A phenylalanine in a loop near the start of the chain was the landmark of this site on the target, a UspA domain-containing protein. Around it lay a largely nonpolar helical surface, a second phenylalanine and a rim of lysines. All structures and binding outcomes described here were computed, not measured.

Target sequence: MKTILLPTDFSKNSINAIKYATELFKNEVCDFYVLNVQKASSFISDDMMSVSTSTTIYSTLIDAAKKSISNIISGIEIKKKNSNHKFHSIVDYDNFIDSINQTSKKHQVDLIVMGTKGASGLKRVLFGSNTARVMQRCNVPVLAIPDGCKFSSLKKIAFTTNHINIFTIEELETLKWLVAFCKSELYILHVADEHHLAQKQMQNMEFFDAYFPNAFHDFIDVNYKDMFDTVHKYLTDNNINLLSMISEKHSFLERLFTRHALETFAFSIDVPFLVMERANEKS

Starting binder, a 63-residue miniprotein that met the target with two helices: DDDDEEDEQSYVGFTQKIFDAFLKQRKAGKLTPAERKAFVRLFKSLVKDSPNPAIEEMLRIAQ

The first round made the swap p.Glu35Leu in the binder's second helix, where the glutamate had rested against target Thr53 and Thr56 and hydrogen-bonded to the latter. The swap was computed to be favorable, and the variant became the parent sequence. Leucine gave up the hydrogen bond but kept both threonines and reached target Ile57, while binder Ile18 and Ala21 settled onto target Thr60. This patch probably rewarded nonpolar coverage more than a charged group.

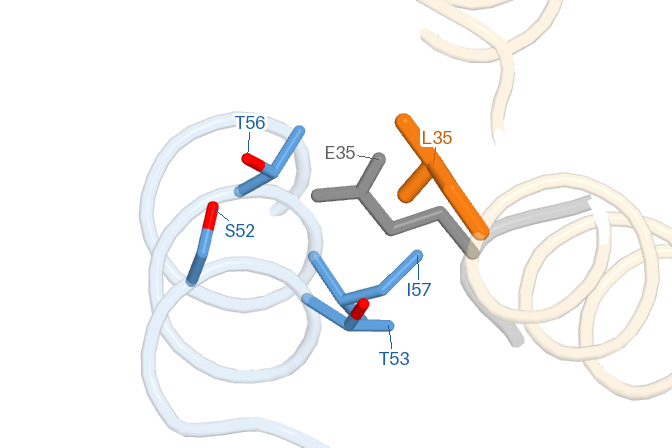
Binder swap p.Glu35Leu, with the old side chain in gray, the new one in orange, and target Ser52, Thr53, Thr56 and Ile57 in blue. In every panel, a dashed line is a polar contact in that particular model; a bond that most other predictions lack is treated as absent in the text.

One helical turn along, p.Phe39Ile replaced a ring that lay on target Ile57 and Thr60. The predicted loss was large. The variant could not be placed reliably on the target, perhaps because a shorter, branched side chain failed to fill the ring's space.

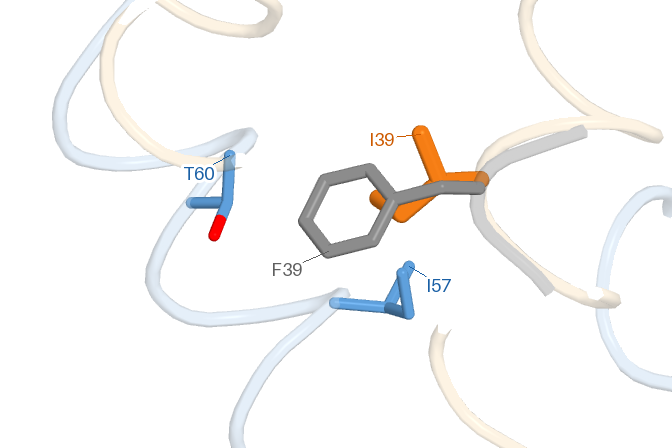
The p.Phe39Ile variant laid onto the parent's pose, beside target Ile57 and Thr60.

In p.Lys48Asn + p.Asp49His, the binder's lysine had no regular partner, and its aspartate only grazed target Ser120 and Gly121. The pair was predicted to be very harmful. No dependable binding arrangement emerged, and the sparse original contacts did not explain why.

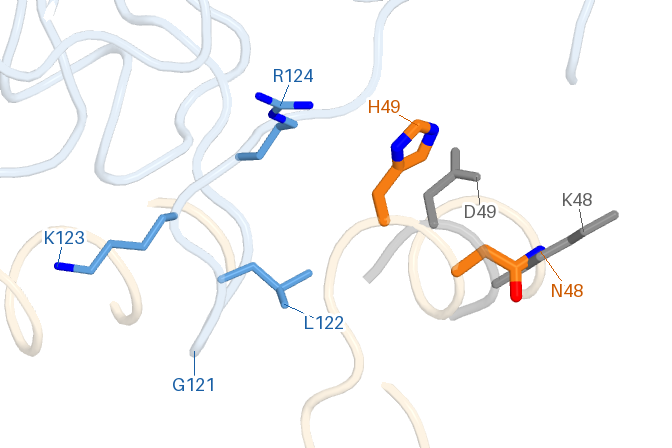
Swaps p.Lys48Asn + p.Asp49His near target Gly121, Leu122, Lys123 and Arg124.

Round four tried p.Ile18His + p.Arg41Trp. The first-helix isoleucine had touched target Thr60, and the second-helix arginine had skimmed target Ser42 through Ser45. The modelled interaction got much weaker, leaving the binder's position uncertain. A polar ring at position 18 or excess bulk at 41 could have been responsible.

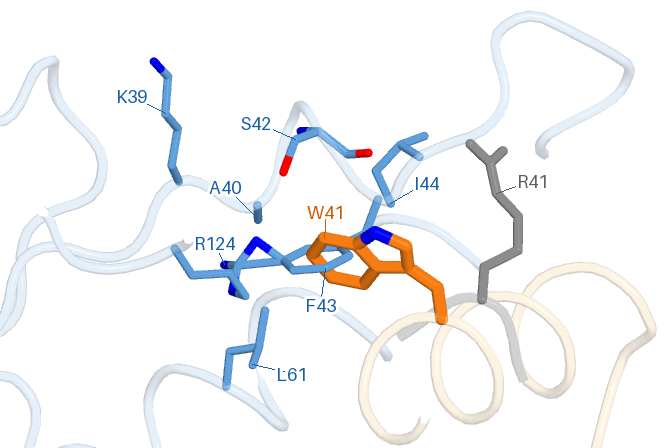
The p.Arg41Trp swap overlaid on the parent's pose, with target residues including Ser42, Phe43, Ile44 and Leu61.

Next, p.Ile18Tyr + p.Asp49Gln altered the same isoleucine on target Thr60 and the aspartate at the edge of target Ser120 and Gly121. This was computed to be strongly unfavorable, again without a trustworthy complex. Tyrosine may have been too large for the space, although the glutamine's share could not be separated.

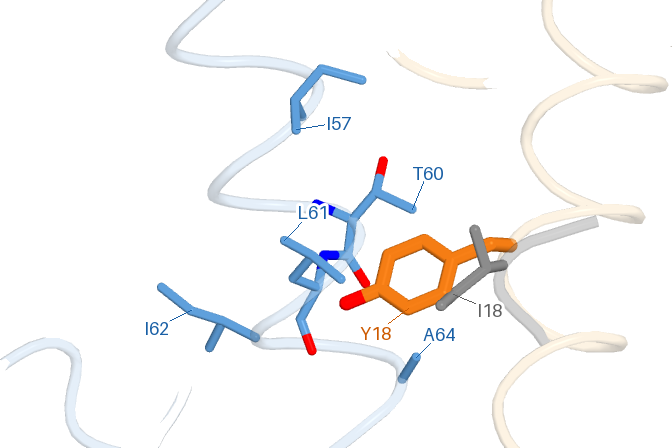
The p.Ile18Tyr swap overlaid on the parent's pose, near target Ile57, Thr60, Leu61 and Ala64.

The sixth round was p.Asp7Tyr + p.Arg41Met. The first-helix aspartate had lain against target Lys12 and Ile15 and formed a salt bridge with Lys19, while the arginine had brushed the stretch around target Phe43. Together the swaps were predicted to be harmless but no help, and the parent sequence stayed. The binder shifted: tyrosine found no lasting contact, methionine just reached target Phe43, and binder Asp3 and Asp4 lost their salt bridges. A new contact between binder Gln9 and target Ile72 may have compensated, or those exposed charge pairs may have contributed little.

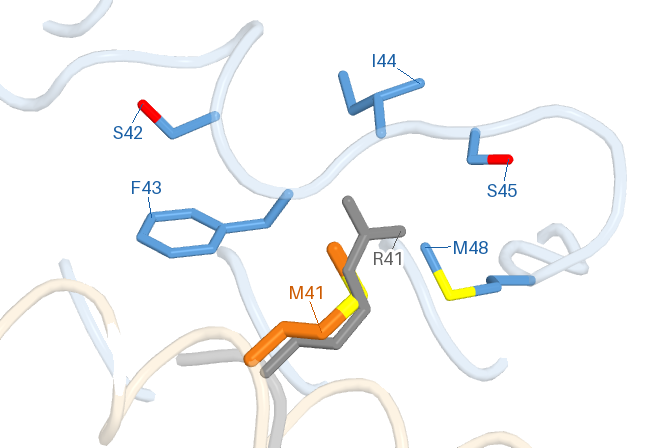
The p.Arg41Met swap beside target Ser42, Phe43, Ile44, Ser45 and Met48.

With p.Tyr11Phe + p.Ala38Val, the changes fell on a tyrosine that met target Phe10 through packing and a backbone hydrogen bond, and on an alanine facing target Ile57. Predicted binding was essentially unchanged, so neither was kept. Phenylalanine preserved both of the tyrosine's interactions, suggesting that the hydroxyl was dispensable. Valine added target Phe43 and binder Glu8 reached target Lys12, but binder Leu35 slipped off target Thr53.

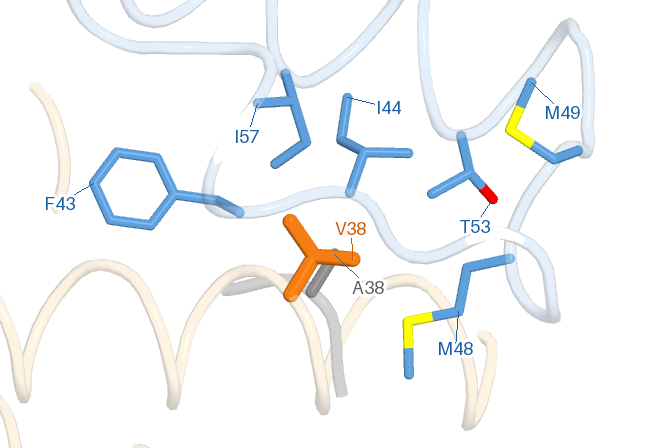
The p.Ala38Val swap among target Phe43, Met48, Thr53 and Ile57.

Round eight combined p.Ser10Val + p.Leu42Ile. The first-helix serine had made only glancing contact with target Phe10, Ile15 and Ile72, and the second-helix leucine had sat on target Phe43 and Leu61. The result was a predicted gain, and both swaps entered the parent sequence. Valine nestled against the residues that serine had merely approached, and isoleucine added target Ile57 to the leucine's partners. Better filling of either hydrophobic patch was a plausible cause, but neither swap was tested alone.

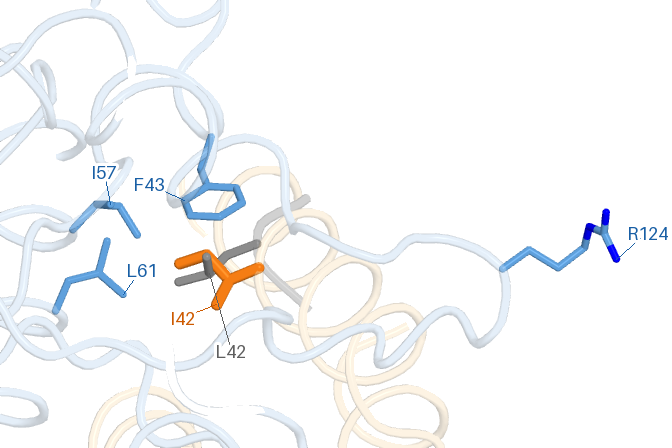
The p.Leu42Ile swap with target Phe43, Ile57, Leu61 and Arg124.

Then p.Asp7Trp + p.Ala38Phe replaced the aspartate paired with target Lys19 and the alanine on target Ile57. A large predicted loss followed. Tryptophan lay along target Ser11 and Lys12 and hydrogen-bonded to the backbone of target Phe10, while phenylalanine spread over target Phe43, Met48, Ile57, Thr60 and Leu61. However, the salt bridges rearranged, binder Tyr11 left target Phe10, and binder Ile18 left target Thr60. The big rings seemed to make their contacts at the expense of the existing fit.

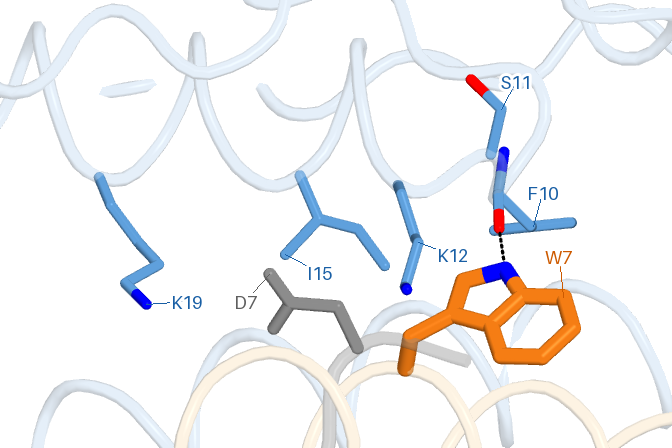
The p.Asp7Trp swap near target Phe10, Ser11, Lys12, Ile15 and Lys19.

The tenth round, p.Asp3Glu + p.Arg41Lys, involved an aspartate bridged to target Lys79 and an arginine that by then leaned on target Phe43 and Met48. It was computed to be neutral and was not carried forward. Glutamate kept the bridge and added packing there, lysine held only target Phe43, and binder Tyr11 picked up target Ala119. Preserving both charges probably left the interface much as it was.

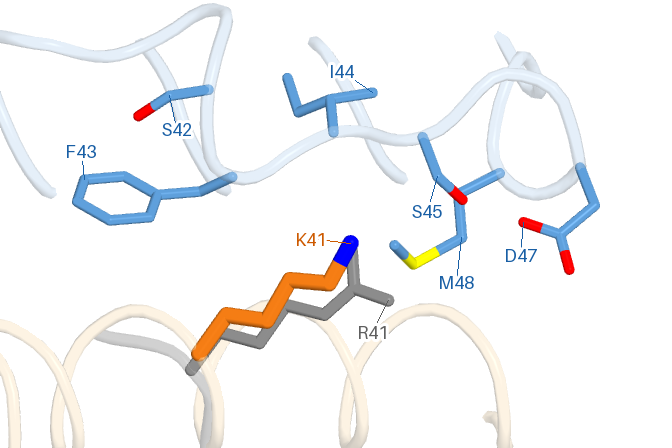
The p.Arg41Lys swap beside target Phe43, Ser45, Asp47 and Met48.

On the first helix, p.Lys17Leu + p.Ile18Ser changed a lysine lying across target Ala64 and Lys67 and an isoleucine now touching target Thr60 and Leu61. The modelled interaction became far weaker. Leucine retained the lysine's partners, whereas serine scarcely reached target Thr60, Leu61 and Ala64. Lost nonpolar packing at position 18 was the likelier cause, though it was not isolated.

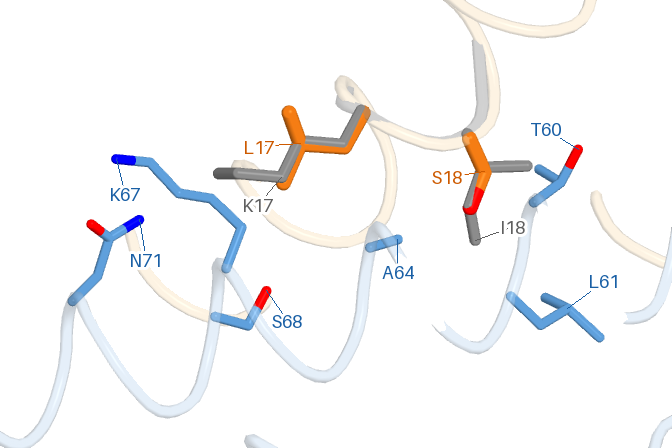
Swaps p.Lys17Leu + p.Ile18Ser opposite target Thr60, Leu61, Ala64 and Lys67.

Round twelve tested p.Tyr11Leu + p.Asp49Met. The tyrosine had rested on target Phe10, and the aspartate now touched target Ala119 and shared a backbone hydrogen bond with target Ser120. The pair was predicted to be helpful and joined the parent sequence. Leucine stayed on target Phe10, while methionine lay against target Asp9 instead of the aspartate's partners. Removing a negative charge near that acidic residue may have helped, but charge alone was no sure explanation: histidine and glutamine at position 49 had both appeared in pairs computed to be unfavorable.

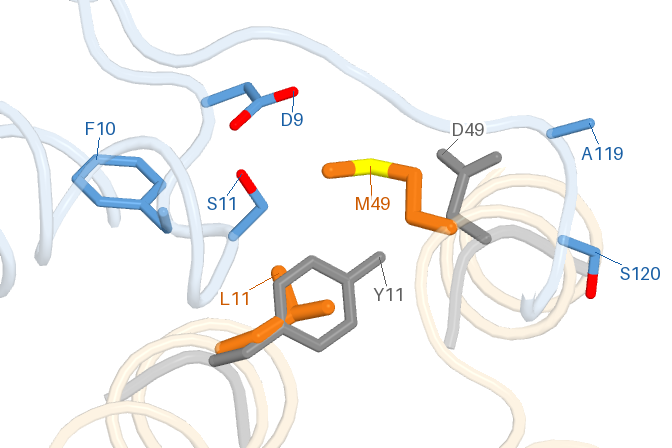
Swaps p.Tyr11Leu + p.Asp49Met with target Asp9, Phe10, Ser11, Ala119 and Ser120.

In p.Val10Leu + p.Phe39Val, the valine had been seated among target Phe10, Ile15 and Ile72, and the phenylalanine against target Ile57. The combination was computed to be highly unfavorable, and no credible docking remained. As in round two, a smaller branched residue had replaced the ring at position 39, although leucine might also have crowded its own patch.

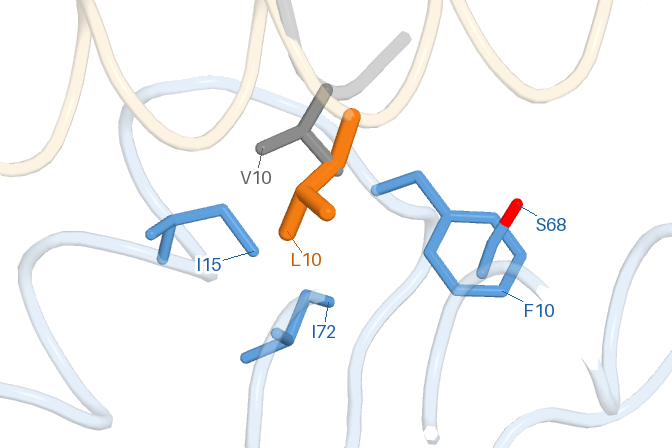
The p.Val10Leu swap laid onto the parent's pose, with target Phe10, Ile15, Ser68 and Ile72.

The swaps p.Phe14Met + p.Ile18Thr changed the middle of the first helix, where the ring had spanned target Phe10, Ala64, Ala65 and Ser68 and the isoleucine had covered target Thr60, Leu61 and Ala64. They were predicted to be severely harmful. The binder had no well-defined placement, plausibly because neighboring hydrophobic supports had been weakened at once.

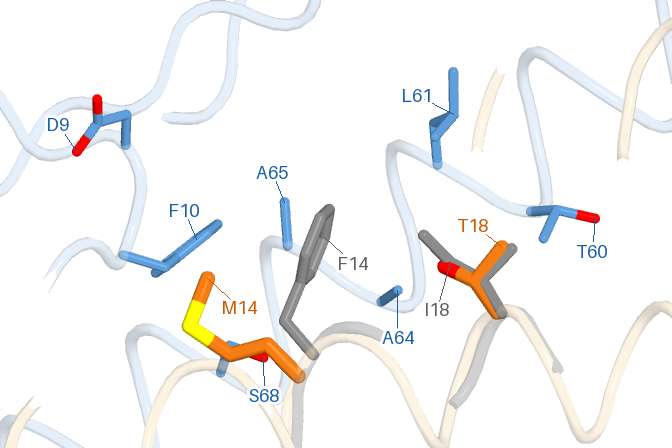
Swaps p.Phe14Met + p.Ile18Thr laid onto the parent's pose, facing target Phe10, Thr60, Leu61, Ala64, Ala65 and Ser68.

The best design was the one from round twelve, carrying p.Ser10Val + p.Tyr11Leu + p.Glu35Leu + p.Leu42Ile + p.Asp49Met. It showed a large predicted gain over the start and a confidently modelled interface.

Its sequence: DDDDEEDEQVLVGFTQKIFDAFLKQRKAGKLTPALRKAFVRIFKSLVKMSPNPAIEEMLRIAQ

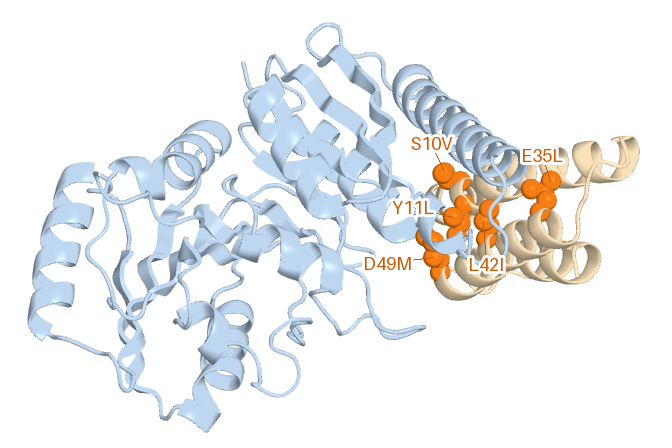
The whole final complex, with the target in pale blue, the binder in pale orange and the side chains that differ from the start as orange spheres.

Overall, the predictions favored a hydrophobic binder face of closely fitted side chains. On the first helix, Val10, Leu11 and Phe14 gathered around target Phe10, and Ile18 covered target Thr60, Leu61 and Ala64. On the second, Leu35, a small residue at 38, Phe39 and Ile42 surrounded target Ile57, with Ile42 also reaching target Phe43, and Met49 lying by target Asp9. Of the retained swaps, only Leu35 earned its predicted gain alone. Acidic residues near the binder's amino terminus matched the target's lysines, although variants at positions 3, 7 and 41 suggested some latitude.

The predictions disfavored shrinking binder Phe39, placing bulky aromatics at 7 and 38 together, and every variant that put a polar or aromatic residue at 18, though each of those included a second swap. They favored filling the nonpolar patches with medium-sized aliphatic groups while leaving binder Phe14, Ile18 and Phe39 in place.